The target is a fasciclin domain-containing protein from an Acidimicrobiia bacterium.

Target sequence: MWEILDTCLELSKARDYVEQAGLQDLLDDIEAPMTLLAPTNDAFEQLEQSPGGSELLADDEQLRDLMERHILQGRVRSGELFADEELETFGGDVLAVDLENETIEDATVEAPDLEEGNGVVHAIDLVLLP

Starting nanobody binder, numbered sequentially along the chain: QVQLQESGGGLVQPGGSLRLSCAASGSGFRVLISGWYRQVPGKERELVATIITEGWTVFADSARGRFTISRGNAKNTVYLQMNNLKPEDTAVYYCWSLVRGGRQYETWGQGTQVTVSS

The predicted pose of the binder on its target:
Amino acid sequence: MWEILDTCLELSKARDYVEQAGLQDLLDDIEAPMTLLAPTNDAFEQLEQSPGGSELLADDEQLRDLMERHILQGRVRSGELFADEELETFGGDVLAVDLENETIEDATVEAPDLEEGNGVVHAIDLVLLP
Amino acid sequence: QVQLQESGGGLVQPGGSLRLSCAASGSGFRVLISGWYRQVPGKERELVATIITEGWTVFADSARGRFTISRGNAKNTVYLQMNNLKPEDTAVYYCWSLVRGGRQYETWGQGTQVTVSS
């Protein structure tokens, strides 16, 4: 998974925030595959520019909780993402899925099924705020 | 297009309270982040409060401890409860939101006047 985040130019902020949240080892665990709903750089920039957004992302506890909301256990490919109206995250949150519009909490999947090694990455166009 | 409409402004004595409401209307949108700004004539508009999540709110120093911000269940209504009002709180108060409706964009209300005077 880390190689996908490292080589994809539009996901460099997602990579940096995963590292800042201390979640790199979780996503690199070959024995426990994970799926990352990775917001694009534009999605993070819009939050950073919002009043209070950069402060939220600088708070270690809030950032970790936020990033865990973007992680699913196992290899969840795009077909499975839109198989049910709910997705349970690693952090314990439940994400609403709109099957008709193919959105997750109103986020659109811009680049699905980026697979290398033990994990799956989906690029999404919105940071998933609780 | 999303439209924001403020209400609840008016004239109040020092030490009094007001509750401002802002309703988002339209179709095909979701409110992501909500906030309140205020502007005194001849000065720049300044942030009063923002709510990003139910657990993450930010206040200007002048508002902290006296004002609270909350949202309605669908996030389509944001409230600013203003207690212990002072003459320096006199301003036009603007509702602001970051909205998702195909794309993300900011939108503003038309403003509501708050006047604190004895």

All structures here are predicted, and every binding outcome is computed from them rather than measured.

## Round 1: Ile52Ser

The Ile52Ser variant is predicted to be far less able to bind than the starting design, our first reference. In the binder's CDR2 loop, Ile52 rests against target Gly52, Leu56 and Leu129. With serine, the binder cannot be placed reliably, which suggests that a small polar group covers this nonpolar patch poorly. Ile52 stays.

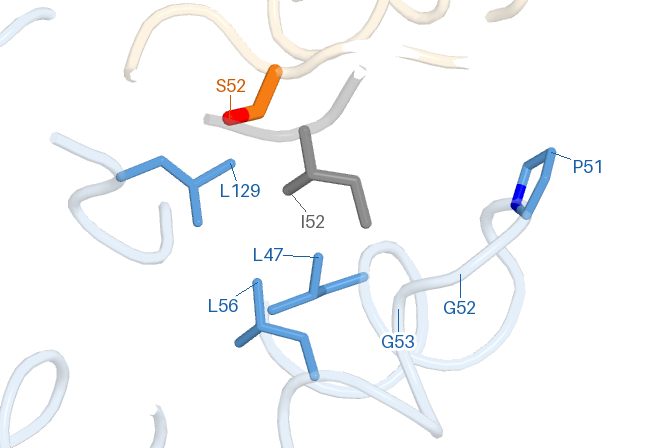
Ile52Ser laid onto the reference pose, with the old side chain gray, the new one orange, and target residues including Gly52, Leu56 and Leu129 blue. Dashes in these pictures mark polar contacts in a single prediction; some don't hold up in repeat predictions, and the text doesn't count them.

## Round 2: Ile52Val

Swapping in Ile52Val is expected to give a stronger binder. Valine still meets target Gly52 and Leu56 but no longer reaches Leu129. Unlike serine, it keeps the branched, nonpolar character this site seems to need, although the contacts do not explain why shorter is better. This variant becomes the reference.

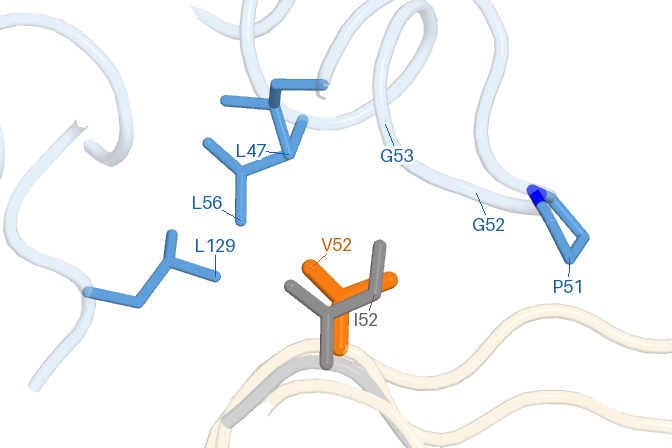
Ile52Val beside target Gly52, Leu56 and Leu129.

## Round 3: Leu32Pro, Gly55Arg and Trp96Arg

With Leu32Pro, Gly55Arg and Trp96Arg, predicted binding is greatly diminished. In the reference, binder Trp96 in CDR3 lies against target Pro51, while binder Leu32 and Gly55 only graze the surface. The variant yields no dependable complex. Losing the aromatic ring or constraining CDR1 with proline could be responsible, but the effects cannot be separated. None is kept.

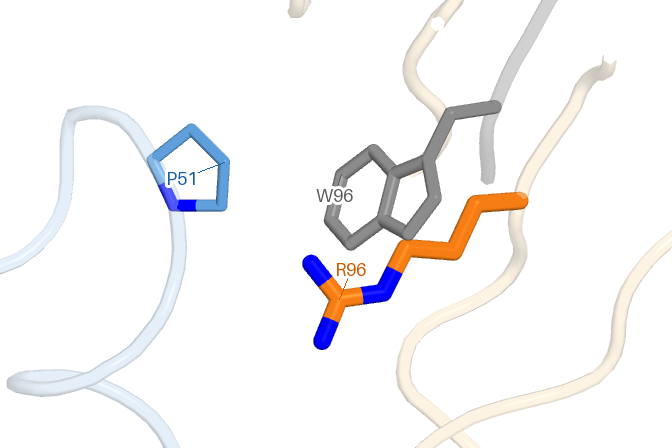
Trp96Arg beside target Pro51.

## Round 4: Trp56Phe

The Trp56Phe replacement is predicted to leave the binder far better able to bind. In CDR2, both rings lie against target Glu55, Leu56, Asp59 and Gln62. Phenylalanine gives up tryptophan's hydrogen bond to the backbone of target Gly52, while binder Val58 gains contact with target Glu55. The smaller ring may let the loop settle more comfortably, outweighing the lost bond. Phe56 joins Val52 in the reference.

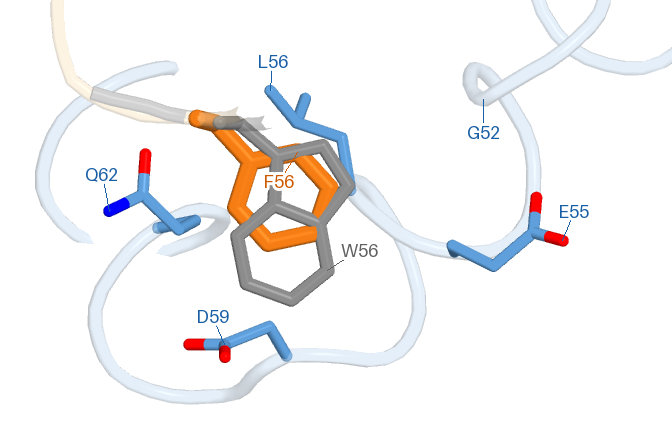
Trp56Phe among target Gly52, Glu55, Leu56, Asp59 and Gln62.

## Round 5: Leu32Tyr, Phe56Arg and Gln104Tyr

Swapping in Leu32Tyr, Phe56Arg and Gln104Tyr is expected to give a much weaker binder. The replacements remove the Phe56 ring and also CDR3's Gln104, which hydrogen-bonds to target Gln46 and touches target Leu126. Losing the ring is a plausible cause, but no reliable placement emerges and no single replacement can be blamed. The reference stands.

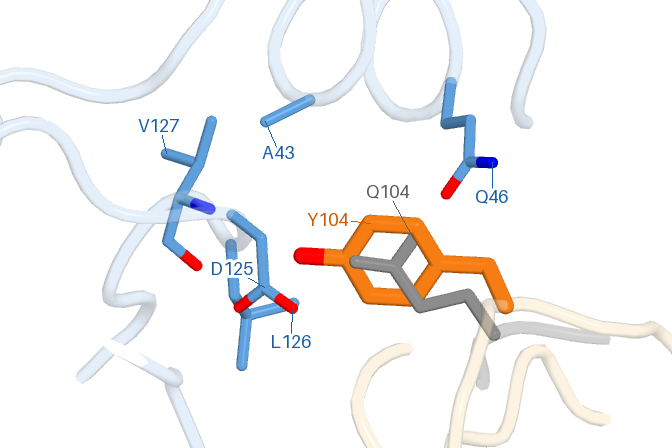
Gln104Tyr laid onto the reference pose, near target Gln46, Asp125 and Leu126.

## Round 6: Arg30Phe, Leu98Trp and Arg100Gly

With Arg30Phe, Leu98Trp and Arg100Gly, computed binding falls sharply. Binder Arg30 forms salt bridges with target Glu105 and Asp106, and binder Arg100 pairs with target Asp125 and hydrogen-bonds to the Asp106 backbone. These links disappear, as do the contacts of binder Gln104. The new Phe30 touches target Asp106 and Leu126, and Trp98 touches target Gln46, but such packing apparently cannot make up for the lost polar interactions. All three are discarded.

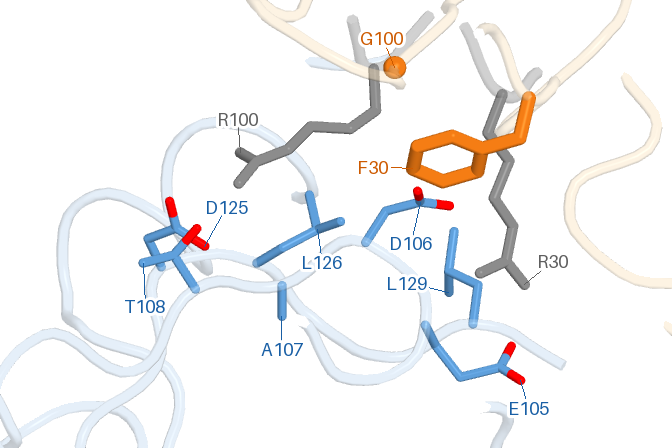
Arg30Phe and Arg100Gly near target Glu105, Asp106, Asp125 and Leu126.

## Round 7: Leu32Tyr

The Leu32Tyr variant is predicted to be about as able to bind as the reference. In CDR1, leucine only brushes target Leu126 and Leu129, whereas tyrosine sits against both and hydrogen-bonds to the backbone of target Val127. Binder Gln104, however, loses contact with Leu126, perhaps offsetting the gain. The reference keeps Leu32.

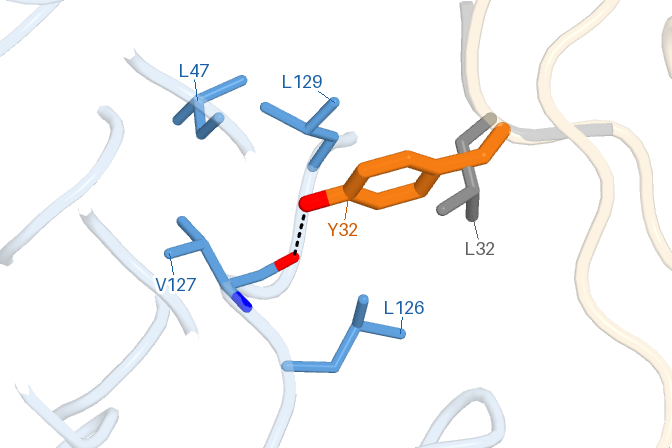
Leu32Tyr beside target Leu126, Val127 and Leu129.

## Round 8: Glu54Pro

Swapping in Glu54Pro is expected to give a roughly equal binder. Glu54 in CDR2 has no lasting partner, and proline only grazes target Pro130. Binder Thr53 gains contact with target Leu56, while binder Lys75 loses a hydrogen bond to the Pro130 backbone. These changes may cancel, and Glu54 stays.

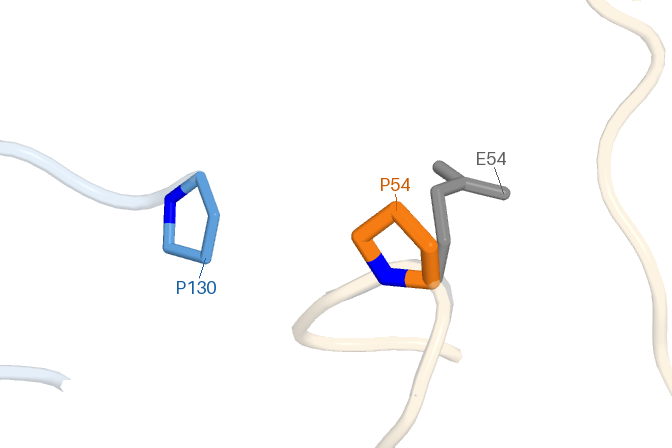
Glu54Pro near target Pro130.

## Round 9: Leu98Asp

With Leu98Asp, predicted binding is essentially preserved. In CDR3, aspartate turns a marginal contact with target Ser50 into a hydrogen bond. Meanwhile, binder Gln104 loses its hydrogen bond to target Gln46 and its contact with target Leu126. The exchange appears even and is not carried forward.

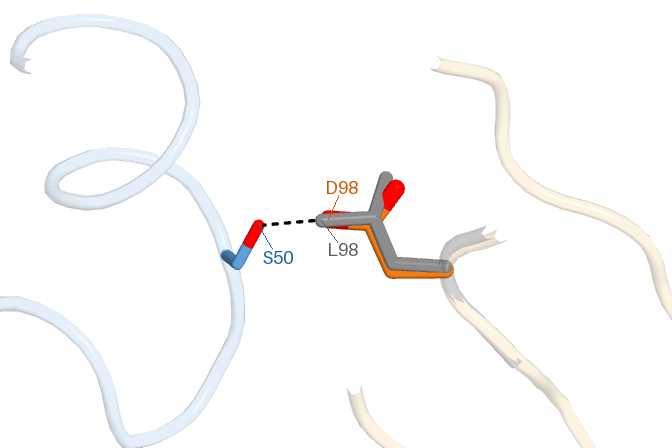
Leu98Asp beside target Ser50.

## Round 10: Leu32Tyr, Arg103Ser and Gln104Leu

Together, Leu32Tyr, Arg103Ser and Gln104Leu are predicted to leave the binder better able to bind. Tyr32 again meets target Leu126, Leu129 and the Val127 backbone. Leu104 gives up the hydrogen bond to target Gln46 but lies against both Gln46 and Leu126. Binder position 103 has no lasting contact before or after.

Since Leu32Tyr alone is neutral, the gain appears to require at least one of its companions. Possibly leucine suits the nonpolar surface beside Tyr32 better, holding the Leu126 contact that glutamine loses in round 7. All three enter the reference.

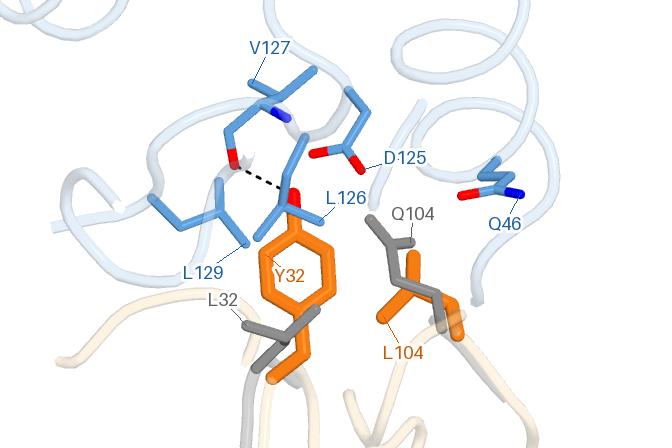
Gln104Leu and Leu32Tyr near target Gln46, Leu126, Val127 and Leu129.

## Round 11: Tyr32Asp

Swapping in Tyr32Asp is expected to give a far weaker binder. Aspartate loses target Leu126 and the Val127 hydrogen bond, and scarcely reaches Leu129. Binder Arg100 gains contact with Leu126 but loses its bonds to target Asp106 and Asp125, and binder Arg30 also leaves Asp106. A short, charged side chain probably suits the leucines poorly and unsettles nearby contacts. Tyr32 stays.

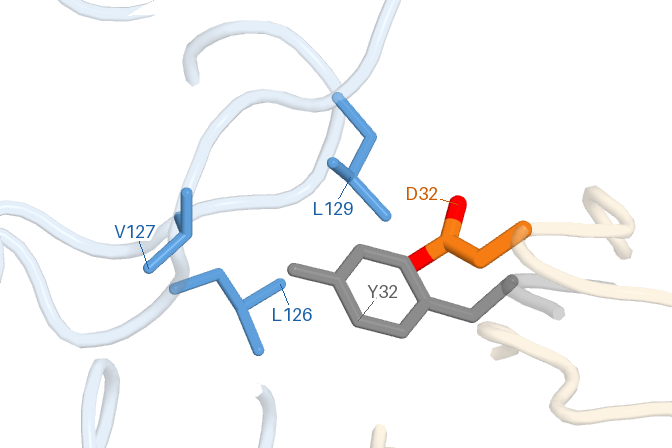
Tyr32Asp beside target Leu126, Val127 and Leu129.

## Round 12: Tyr32His

With Tyr32His, modelled binding is diminished. Histidine still lies against target Leu126 and Leu129 but makes no hydrogen bond to Val127, presumably because it is too short. A new hydrogen bond from binder Thr50 to the backbone of target Pro51 does not appear to compensate. The reference is unchanged.

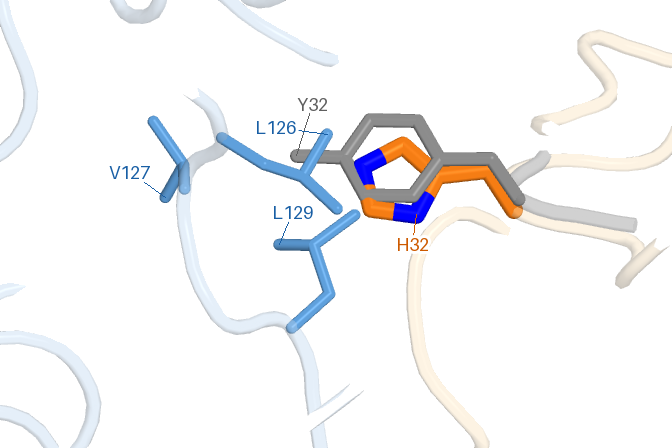
Tyr32His near target Leu126, Val127 and Leu129.

## Round 13: Ser34Asp, Thr57Ser and Arg100Pro

The variant carrying Ser34Asp, Thr57Ser and Arg100Pro is predicted to be less able to bind. Binder positions 34 and 57 make no persistent contact in either form. Pro100 touches target Asp106 but cannot reproduce arginine's hydrogen bond to that backbone or its salt bridge with target Asp125. This loss is a likely explanation, though the other replacements could act indirectly. None is retained.

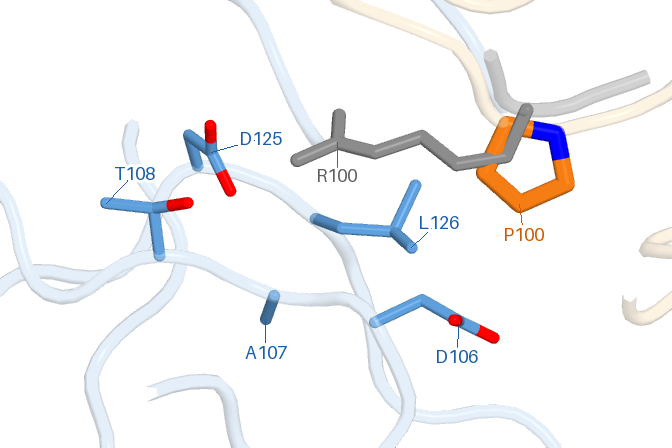
Arg100Pro near target Asp106, Asp125 and Leu126.

## Round 14: Thr50Tyr

Swapping in Thr50Tyr is expected to give a much weaker binder. Thr50 in CDR2 rests on target Pro51. Tyrosine reaches both Pro51 and target Gly52, but binder Leu47 loses the former and binder Val58 the latter. The large ring seems to crowd its neighbours off this target loop. Thr50 stays.

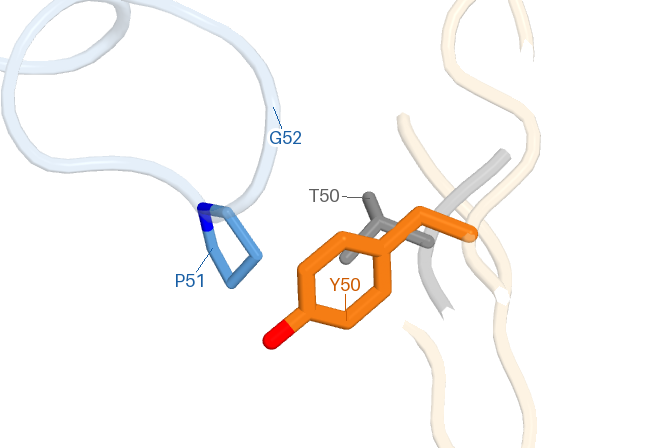
Thr50Tyr beside target Pro51 and Gly52.

## Round 15: Tyr32Phe

With Tyr32Phe, predicted binding is reduced. Removing the hydroxyl eliminates the hydrogen bond to target Val127, and the ring keeps target Leu126 but loses Leu129. Binder Thr50 again bonds to the backbone of target Pro51. Together with histidine's result, this suggests that the hydroxyl helps anchor CDR1 in this reference, although leucine does about as well without one in the setting of round 7. Tyr32 is retained.

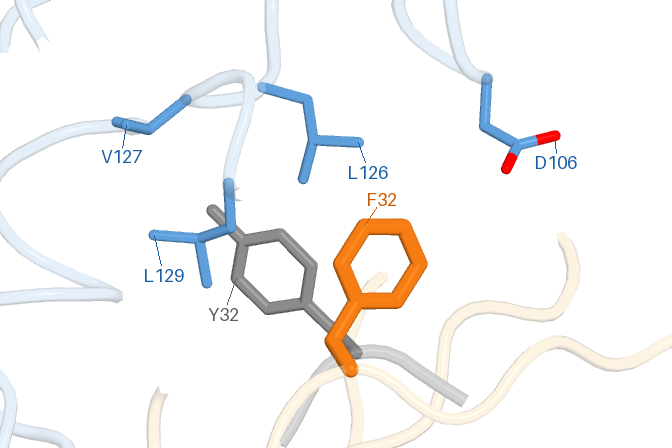
Tyr32Phe near target Leu126, Val127 and Leu129.

## Round 16: Gly55Leu

The Gly55Leu variant is predicted to bind about as well as the reference. At this CDR2 position, glycine and leucine both only skim target Gln62, so the added nonpolar surface seems to find little to cover. Gly55 stays.

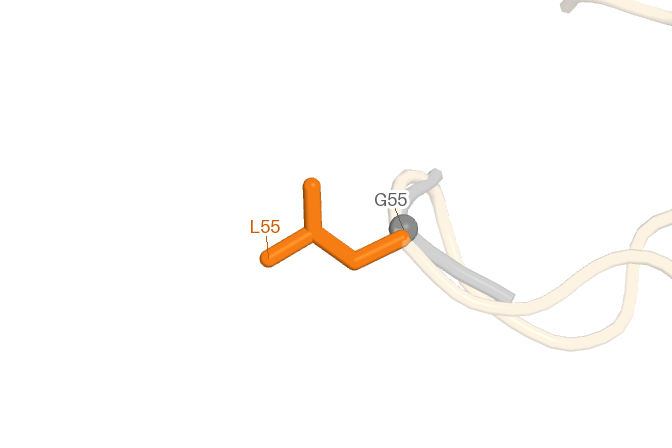
Gly55Leu, with no target residue near enough to be drawn.

## Round 17: Gly55Glu

Swapping in Gly55Glu is expected to give a binder of similar strength. Glutamate has the same marginal contact with target Gln62 and forms no salt bridge, so its charge probably faces solvent. The reference stands.

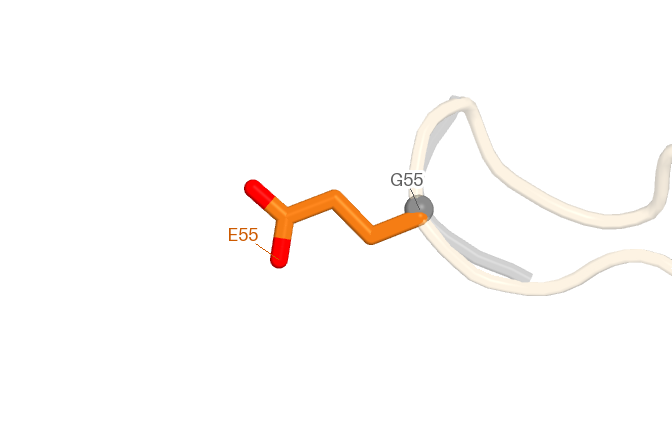
Gly55Glu, with no target residue close enough to appear.

## Round 18: Gly55Ser

With Gly55Ser, computed binding is essentially preserved. Serine also merely brushes target Gln62. Nonpolar, acidic and small polar replacements thus behave alike, as expected at the rim of an interface. Gly55 is kept.

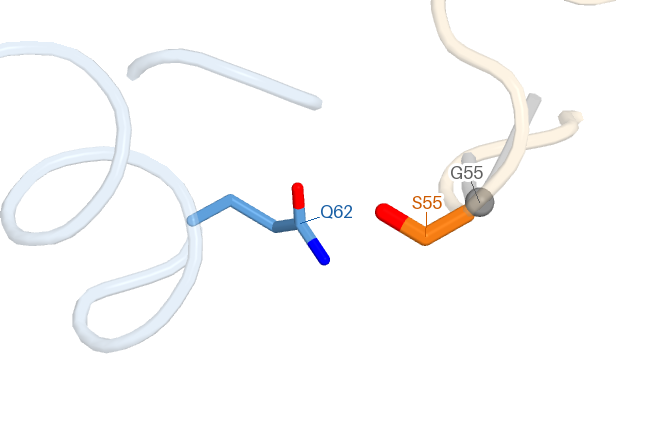
Gly55Ser near target Gln62.

## What the target wants from a binder

The best design is the reference from round 10, carrying Leu32Tyr, Ile52Val, Trp56Phe, Arg103Ser and Gln104Leu. Its interface is modelled with confidence, and it is predicted to bind far better than the starting design.

Final sequence: QVQLQESGGGLVQPGGSLRLSCAASGSGFRVYISGWYRQVPGKERELVATIVTEGFTVFADSARGRFTISRGNAKNTVYLQMNNLKPEDTAVYYCWSLVRGGSLYETWGQGTQVTVSS

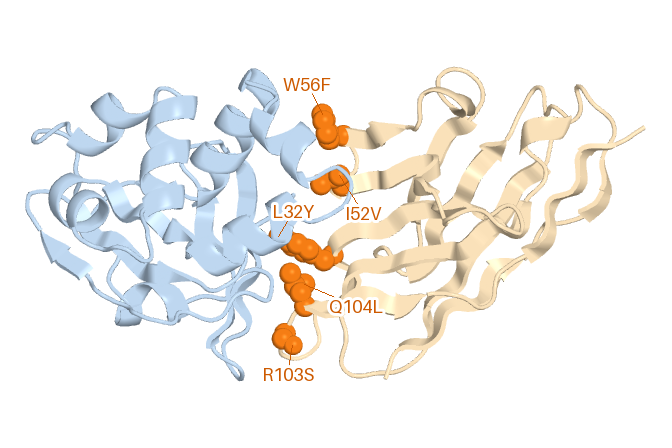
The final complex, with the target pale blue, the binder pale orange, and side chains that differ from the start as orange spheres.

The predictions favor closely fitted, mostly nonpolar side chains along the target stretch from Pro51 to Gln62. Binder position 52 does best with valine, and position 56 with phenylalanine rather than tryptophan. Binder Leu47, Thr50 and Trp96 gather around target Pro51, with binder Val58 on the adjacent glycine.

Near the target's C terminus, the favored combination is binder Tyr32, which covers target Leu126 and Leu129 and bonds to the Val127 backbone, with Leu104 alongside, though the leucine's own contribution is not isolated. Binder Ile33 and Thr53 extend this surface over target Leu129 and Pro130. The target's acidic Asp106 and Asp125 appear to favor arginines at binder positions 100 and, less certainly, 30, but that evidence comes from combined replacements.

The predictions disfavor serine at binder position 52, a bulky ring at 50 and, at 32, aspartate especially, followed by rings lacking tyrosine's hydroxyl. Positions 54, 55 and 98 tolerate the single replacements tried without benefit. Overall, they favor side chains that fit their own site while leaving their neighbours' contacts intact.